Designing an antibody against the SCP2 domain of hydroxysteroid dehydrogenase-like protein 2

The target is the SCP2 domain of hydroxysteroid dehydrogenase-like protein 2 from Xenopus laevis. The site spans helices bearing methionine and phenylalanine side chains, along with neighbouring strands and loops that carry lysines.

Target sequence: ASPLQETFKAIERSVNEEAVKSTQGIYQFVLSGEESGNWFLDLKNDKGGVGKGEPSTKADVVMSMDSGDFIKMFAGKMKPTMAFMSGKLKIKGDMGLALKLEKILGQMN

The binder is an antibody Fv, whose heavy and light variable domains carry the antigen-binding loops, or CDRs. Residues are numbered sequentially along each chain.

Starting design: VH: QVQLQQSGPRLVRPSQTLSLTCAISGDSINSKPSSLSWIRQSPSRGLEWLGRTIYDGEWENDYAVSVKSRITVNPDTSRNQFTLQLNSVTPEDTALYYCARTIFFFSSGEVIFKFYWGQGTLVTVSS VL: QSALTQPASVSGSPGQSITISCTGTSSGILVYLWVNWYQQHPDKAPKVLLYEDSKRASGVSSRFSGSKSGNTASLTISGLQAEDQADYHCSSDASKDGVVFGGGTKLTVL

Predicted starting complex, target first:
Amino acid sequence: ASPLQETFKAIERSVNEEAVKSTQGIYQFVLSGEESGNWFLDLKNDKGGVGKGEPSTKADVVMSMDSGDFIKMFAGKMKPTMAFMSGKLKIKGDMGLALKLEKILGQMN
Amino acid sequence: QVQLQQSGPRLVRPSQTLSLTCAISGDSINSKPSSLSWIRQSPSRGLEWLGRTIYDGEWENDYAVSVKSRITVNPDTSRNQFTLQLNSVTPEDTALYYCARTIFFFSSGEVIFKFYWGQGTLVTVSS
Amino acid sequence: QSALTQPASVSGSPGQSITISCTGTSSGILVYLWVNWYQQHPDKAPKVLLYEDSKRASGVSSRFSGSKSGNTASLTISGLQAEDQADYHCSSDASKDGVVFGGGTKLTVL
């Protein structure tokens, strides 16, 4: 599986009812570069989930970045706030949800 | 009350290093996640972003490709200031130089941004 | 050439509304990127008017509004006043290219 696919598998393993209850948000990821494509993370409905493409209900935040940078961010090698301030991460919608991904990233380490 | 005060020479010779300082008053340079930038302006090029240093528990630099080989932006927490060093200047580096600070924080469940600019320093590069 | 194109000048009369455009030179680039707008009076530093396409900075009058459609962002000034005479700049953070500015627009209030 590709590095990006492995990243989303790791994110999916971190999804649970506690994450859904504490987050209550749906993320759309719009990735560019070597592995372009759309993915979503649902931390609002049911038990949550990850998928390729669009979520079944409208996302609360859209996060756009290079796929390589995305992989680094979710590996804990780049903080979401640092990525945002440096322009590597673009955020449309609920910015607080986007910047709170550090809890999810910490669980993956 | 937050103010950015610039200082540095107004004339620099070709091939030398241009050094400018931006002092921050009314707030600590590392009190919040923030971006500390240098921007210059000339009639021929308009506004031109040169680079920044970014704080969120650590400092990380980000430089424009056009000057990446010649530029350094350094924070100085003890003096509450940050500096621009631009090496090997030419007359094409003649410009009005600005420092700028962007911070953000949460208030009432929303992200709030504040933007601050220094007064500008005109630097001439000539023999 | 700047990656963002602005008209060199615009003019309007007191009380009118005017619009200043900012268009990416590459098709579709501004669809993904937020645009900031700045006002600059003579001999003064730029002042942020709008960020994230349409959000007003603290203390900025509601007469200033922003929108974005496709690859073009727009700054609209309603109820034009003499003190609005200034240069107006747009910018975007293009990640791999860093922060880019448009060429600027001189607004004359007649």

Every structure and outcome here is computed, and none has been measured. Each variant is built on and compared with the baseline, the best design so far.

Q: What do heavy-chain I54F and D56Y do together?

A: The pair is predicted to be deleterious. It puts aromatic rings in place of a branched isoleucine and a negatively charged aspartate in CDR-H2. Neither the start nor this variant can be placed reliably on the target, so contacts offer no explanation.

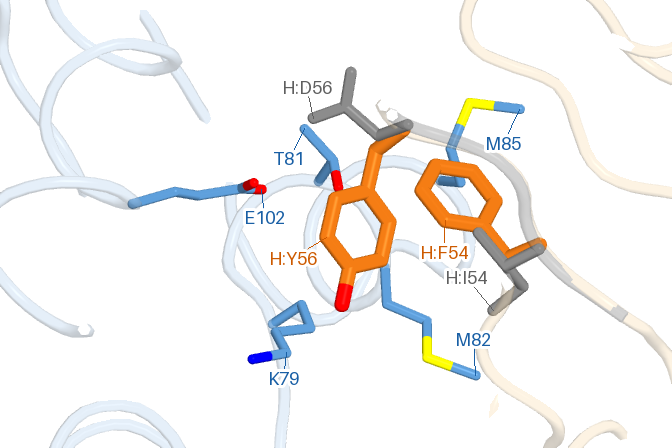
Heavy-chain I54F and D56Y near target Lys79, Thr81, Met82 and Met85, with the old binder overlaid on the new pose, old side chains gray, new ones orange and target residues blue. Dashes in these pictures mark polar contacts in a single prediction; the text goes by what most predictions agree on, which may be fewer bonds.

Q: What about heavy-chain D56Y alone?

A: This too is predicted to be deleterious. The binding position remains uncertain, but trading this small acid for a large neutral ring evidently has a cost without I54F.

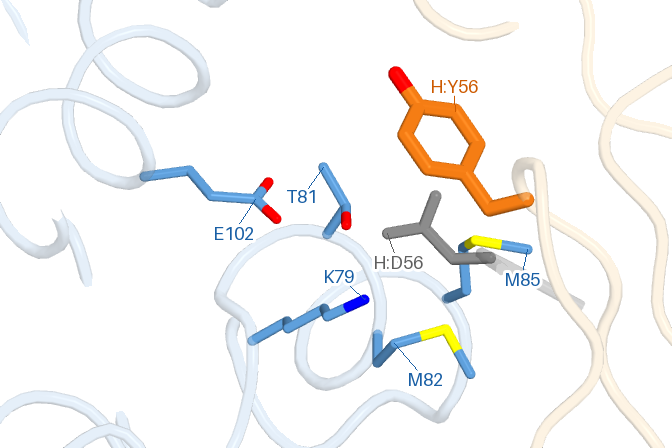
Heavy-chain D56Y with target Lys79, Thr81, Met82, Met85 and Glu102.

Q: How does light-chain V31E fare?

A: It is predicted to be neutral. A small hydrophobic side chain in CDR-L1 becomes a longer, acidic one, and the antibody still has no well-defined placement.

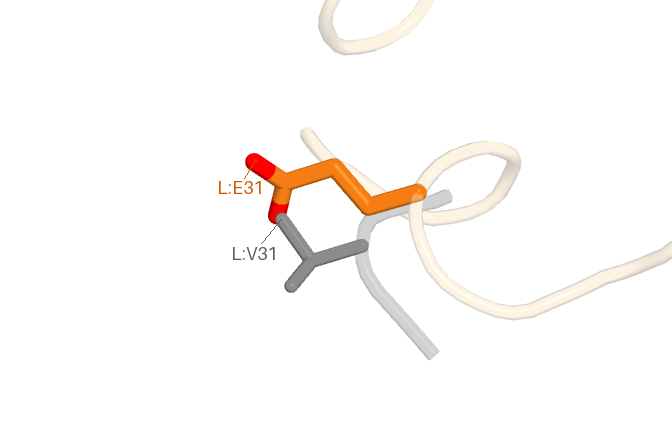
Light-chain V31E, with no target residue close enough to draw.

Q: What happens when heavy-chain S34L accompanies heavy-chain D56Y?

A: The combination is predicted to be deleterious. Leucine adds hydrophobic bulk to CDR-H1, with no dependable contacts to interpret. Since D56Y is unfavorable alone, the leucine's own effect is unclear.

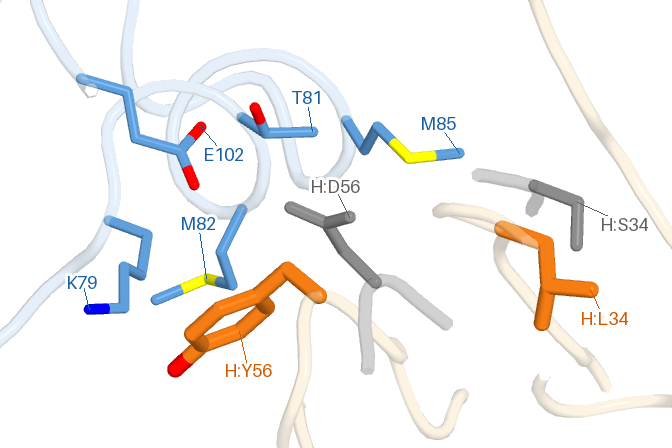
Heavy-chain S34L and D56Y with target Lys79, Thr81, Met82 and Met85.

Q: What is the effect of light-chain K96Y?

A: The prediction is neutral, and the start remains the baseline. Exchanging a positive charge for an aromatic ring in CDR-L3 leaves the binding position unresolved.

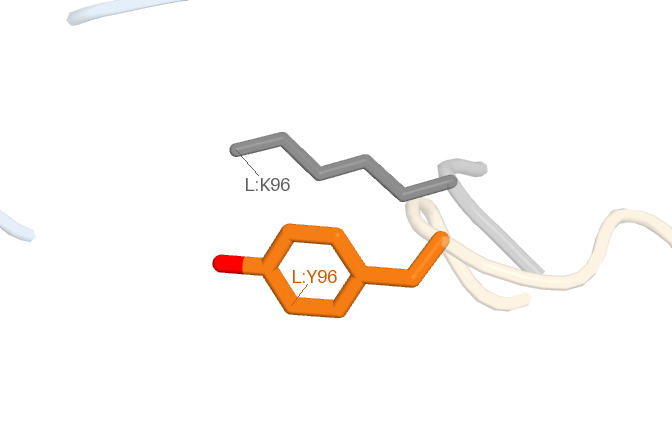
Light-chain K96Y, with the old binder overlaid on the new pose and no target residue nearby.

Q: What follows from light-chain W34N and D93S?

A: Together they are predicted to be beneficial, and both enter the baseline. The antibody now has a credible placement, with light-chain Asn34 in CDR-L1 grazing target Lys90 and light-chain Ser93 in CDR-L3 just reaching target Gly87. Shedding a bulky ring and a charge may let the light chain approach this strand and loop, though neither substitution can be credited alone.

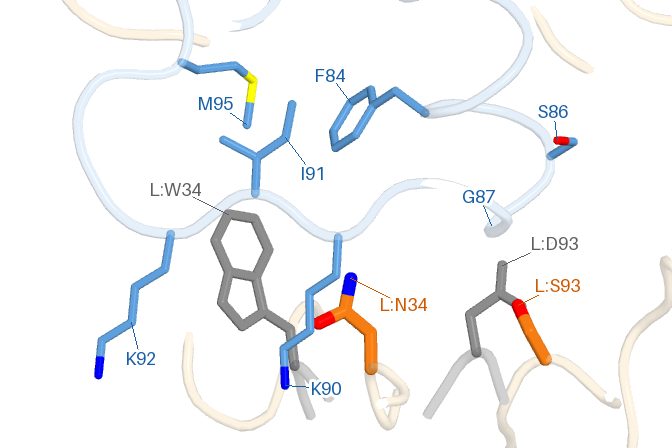
Light-chain W34N and D93S with target residues including Phe84, Ser86, Gly87 and Lys90.

Q: How does light-chain S93Q compare?

A: It is predicted to be neutral, so serine stays. The longer glutamine exchanges a faint contact with target Gly87 for hydrogen bonding to the backbone of target Phe84 and Met85. The antibody shifts, however, and heavy-chain Arg52 loses its hydrogen bond to the backbone of target Ser86. Gains and losses plausibly cancel.

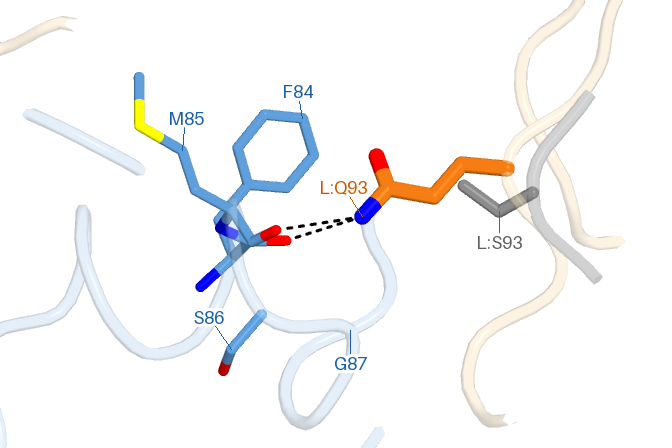
Light-chain S93Q beside target Phe84, Met85, Ser86 and Gly87, with the old binder overlaid on the new pose.

Q: What do heavy-chain E60L and light-chain D97S do?

A: The pair is predicted to be neutral and is not kept. Heavy-chain residue 60 in CDR-H2 rests against target Met82 as either glutamate or leucine. Light-chain residue 97 in CDR-L3 makes no lasting target contact in either form.

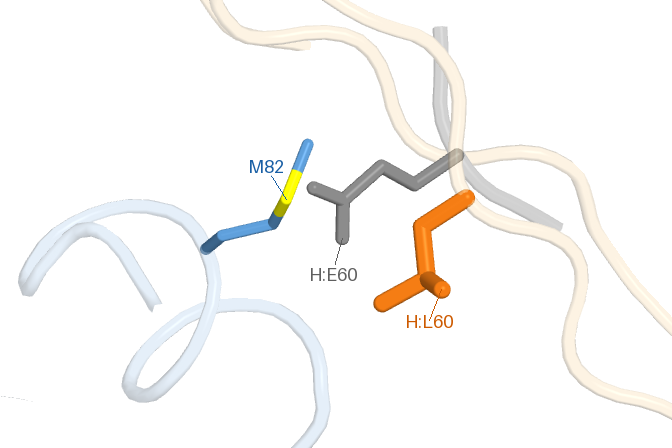
Heavy-chain E60L beside target Met82.

Q: And light-chain D53Y with light-chain D97H?

A: The predicted effect is neutral, leaving the baseline as it is. Rings replace acids in CDR-L2 and CDR-L3, but neither position engages the target consistently before or after, which may explain the tolerance.

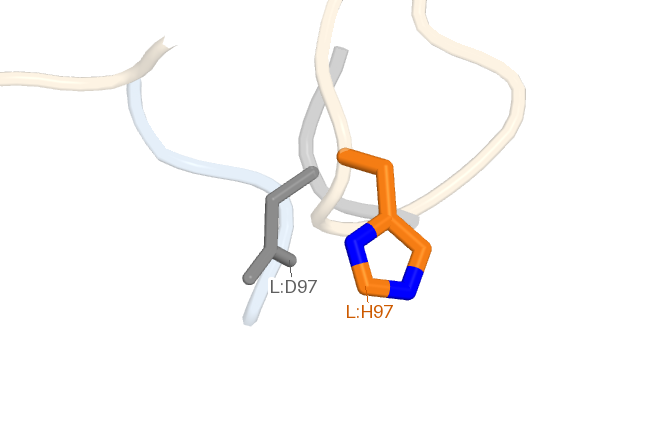
Light-chain D97H, with the old binder overlaid on the new pose and no target residue in range.

Q: What does heavy-chain E110T do?

A: On this baseline it is predicted to be neutral, and it is set aside. Threonine shortens the side chain and removes a negative charge from CDR-H3, but like the glutamate it has no persistent contact with the target.

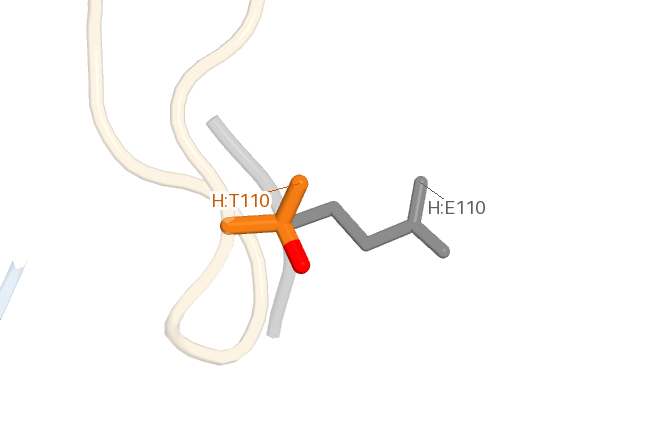
Heavy-chain E110T, with no target residue near enough to show.

Q: How does light-chain D97Q fare?

A: It is predicted to be deleterious. Neither the acid nor the amide holds a target contact, yet the antibody shifts. Heavy-chain Arg52 loses its hydrogen bond to target Ser86 and heavy-chain Val111 leaves target Met95, while other contacts form. Lost charge alone is a poor explanation, since the paired variants with serine or histidine here are neutral.

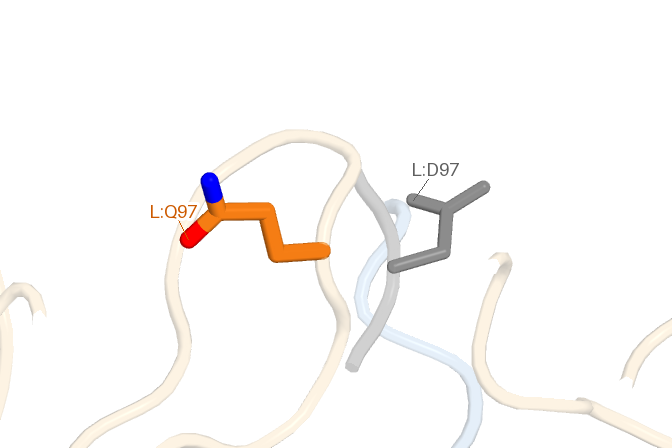
Light-chain D97Q, with the old binder overlaid on the new pose and no target residue nearby.

Q: What happens with heavy-chain G109K?

A: It is predicted to be strongly beneficial and joins the baseline. The glycine in CDR-H3 has no stable target contact, whereas lysine brushes target Gly93 and Met95. The antibody also repositions: heavy-chain Asp56 forms a salt bridge with target Lys79, and both it and heavy-chain Pro33 meet target Met85, while heavy-chain Phe104 leaves target Thr81 and Leu99.

The lysine's own contacts seem too slight for so large a gain. Replacing a flexible glycine may restrict the loop's shape and favor a better overall fit.

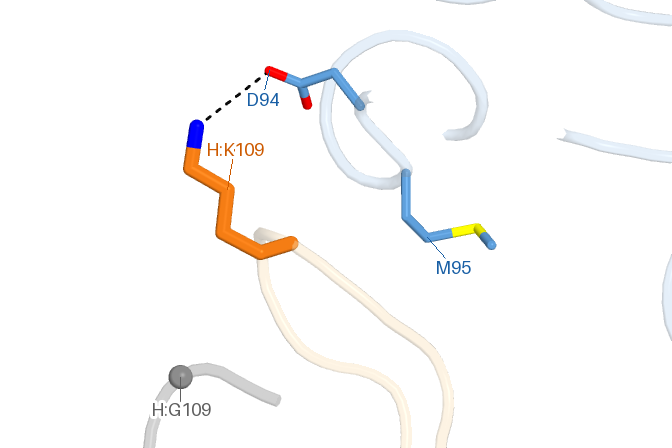
Heavy-chain G109K near target Asp94 and Met95, with the old binder overlaid on the new pose.

Q: What does heavy-chain E110T do next to that lysine?

A: Here it is predicted to be slightly beneficial, and it is carried forward. Both glutamate and threonine only skim target Met95, but heavy-chain Phe104 gains contact with target Phe84. The small benefit may therefore be indirect, and the earlier neutral result suggests that it depends on the surrounding loop.

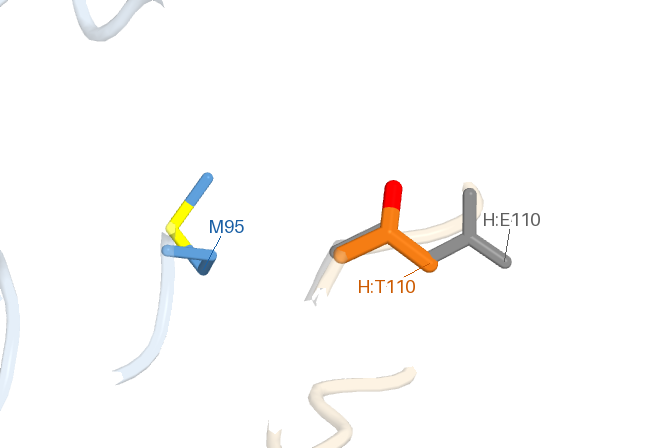
Heavy-chain E110T beside target Met95.

Q: What is the effect of heavy-chain I54F alone?

A: The substitution is predicted to be deleterious. Phenylalanine lies against target Met82, Met85 and Ser86, as isoleucine does. However, heavy-chain Pro33 and Asp56 lose contact with target Met85, and heavy-chain Arg52 no longer nestles against target Ser86. The larger ring may keep its neighbours from seating closely.

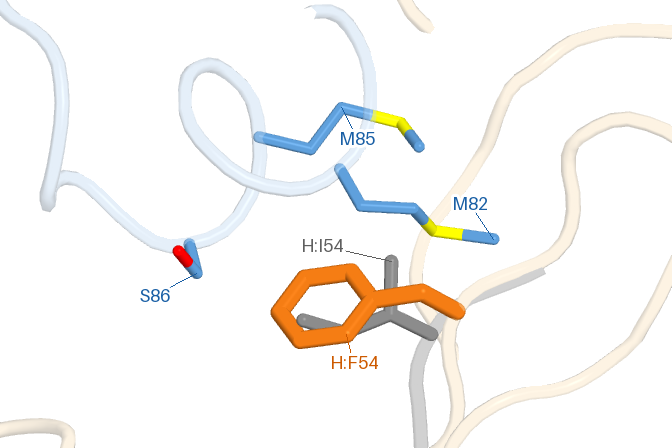
Heavy-chain I54F with target Met82, Met85 and Ser86.

Q: How does heavy-chain E60L fare alone?

A: It is predicted to be neutral, so glutamate stays. Either side chain meets target Met82. Glutamate's methylene groups may already supply what this contact needs, leaving little for a more hydrophobic residue to add.

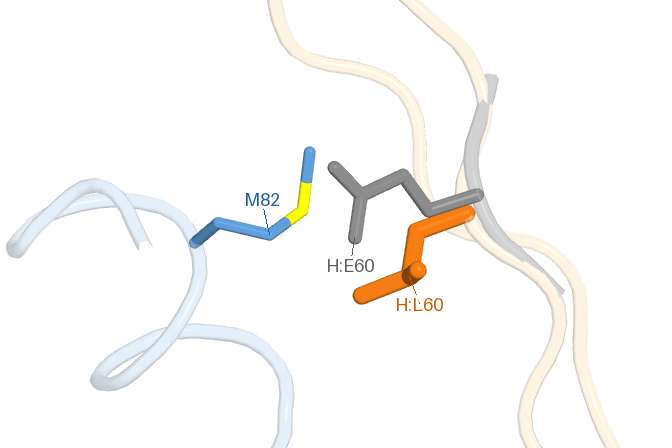
Heavy-chain E60L next to target Met82.

Q: What comes of pairing heavy-chain I54F with light-chain S93N?

A: The variant is predicted to be deleterious. Phenylalanine keeps the isoleucine's target partners, but heavy-chain Asp56 and Phe106 part from target Met85. Light-chain Ser93 hydrogen-bonds to the backbone of target Gly87 in this baseline, whereas asparagine only grazes target Met85, Ser86 and Gly87. Because I54F is unfavorable alone, the cost of that lost bond is uncertain.

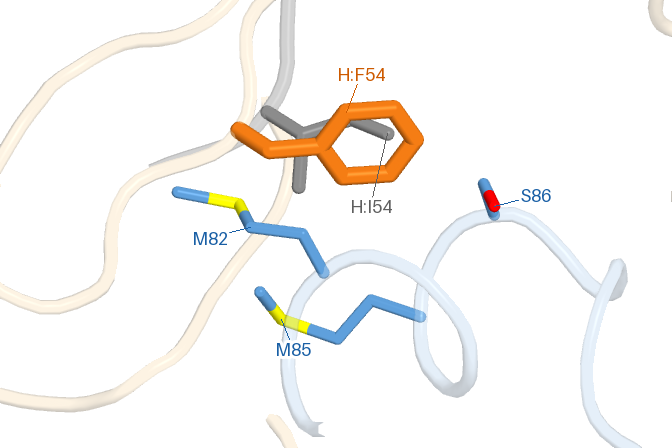
Heavy-chain I54F in the paired variant, with target Met82, Met85 and Ser86.

Q: What about light-chain V31Y?

A: The prediction is neutral, and valine is retained. Valine scarcely reaches target Lys90, while tyrosine leans on target Val30 and makes a backbone hydrogen bond with target Lys90. Added contacts at this position do not translate into stronger predicted binding.

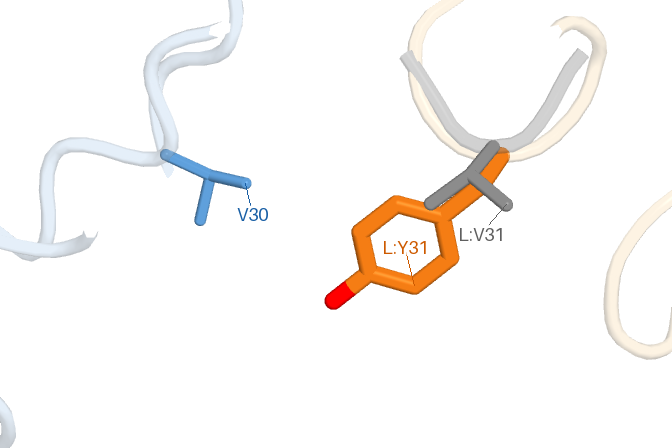
Light-chain V31Y beside target Val30.

Q: How does heavy-chain I54K compare?

A: It is predicted to be deleterious. Lysine still reaches target Met82, Met85 and Ser86, but heavy-chain Pro33, Asp56 and Phe106 all lose touch with target Met85. A long, charged side chain probably suits this largely hydrophobic patch poorly. Taken with I54F, this suggests that isoleucine's compact shape matters.

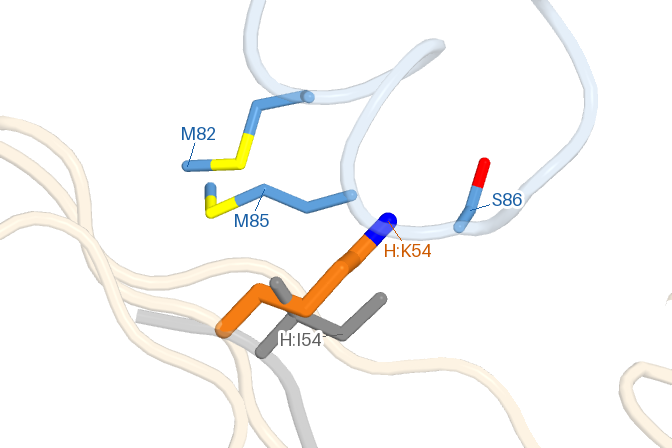
Heavy-chain I54K with target Met82, Met85 and Ser86.

Q: What do heavy-chain D56Y and light-chain Y32I do together?

A: They are predicted to be deleterious, and the baseline stands. Heavy-chain Tyr56 lies against target Thr81, Met82 and Met85, but lacks the aspartate's salt bridge and backbone hydrogen bond with target Lys79 and its hydrogen bond to target Thr81. In CDR-L1, isoleucine gives up the tyrosine's contacts with target Val30 and Ser32. New interactions, including a salt bridge from heavy-chain Glu58 to target Lys79, apparently do not compensate. Either substitution could contribute, although D56Y is also unfavorable alone in the starting design.

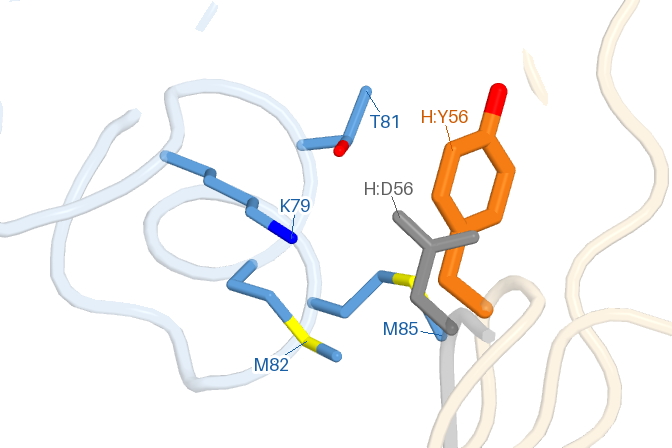
Heavy-chain D56Y with target Lys79, Thr81, Met82 and Met85.

The best design carries light-chain W34N and D93S with heavy-chain G109K and E110T. It is predicted to be far better than the start, and its interface is modelled with confidence.

Final design: VH: QVQLQQSGPRLVRPSQTLSLTCAISGDSINSKPSSLSWIRQSPSRGLEWLGRTIYDGEWENDYAVSVKSRITVNPDTSRNQFTLQLNSVTPEDTALYYCARTIFFFSSKTVIFKFYWGQGTLVTVSS VL: QSALTQPASVSGSPGQSITISCTGTSSGILVYLNVNWYQQHPDKAPKVLLYEDSKRASGVSSRFSGSKSGNTASLTISGLQAEDQADYHCSSSASKDGVVFGGGTKLTVL

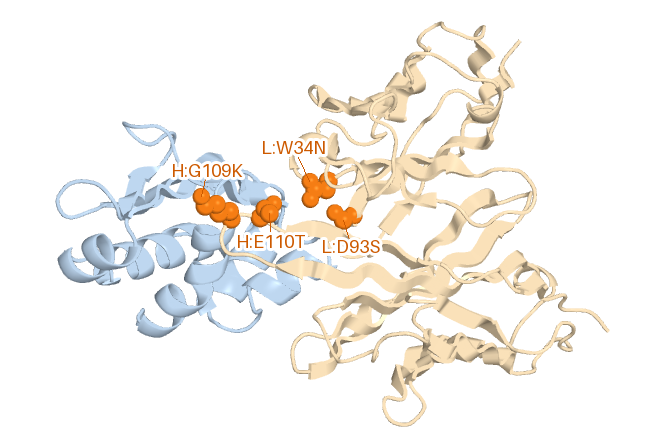
The final complex, with the target pale blue, the binder pale orange and side chains that differ from the start as orange spheres.

The predictions favor a binder that covers target Met82, Phe84, Met85, Met95 and Leu99 with hydrophobic side chains. Heavy-chain Pro33, Ile54, Phe104, Phe106, Val111 and Phe113 provide that cover. Of these, only position 54 is varied, and it prefers compact, branched isoleucine. In CDR-H3, lysine is strongly favored over glycine at heavy-chain 109, and threonine at 110 then helps slightly.

Polar contacts surround this patch. Heavy-chain Asp56 offers a short acid to target Lys79, while heavy-chain Arg52, heavy-chain Ser108 and light-chain Ser93 hydrogen-bond to the target backbone at Ser86, Gly96 and Gly87, respectively. Light-chain Tyr32 covers target Val30 and Ser32. Light-chain Asp53 pairs with target Lys90, though an earlier baseline tolerates its replacement. Small, uncharged polar residues are favored at light-chain 34 and 93, taken as a pair.

The predictions argue against phenylalanine or lysine at heavy-chain 54, tyrosine at heavy-chain 56, glutamine at light-chain 97, and the combination of light-chain Trp34 and Asp93. More broadly, they favor side chains that fit without pulling their neighbours away from target Met85.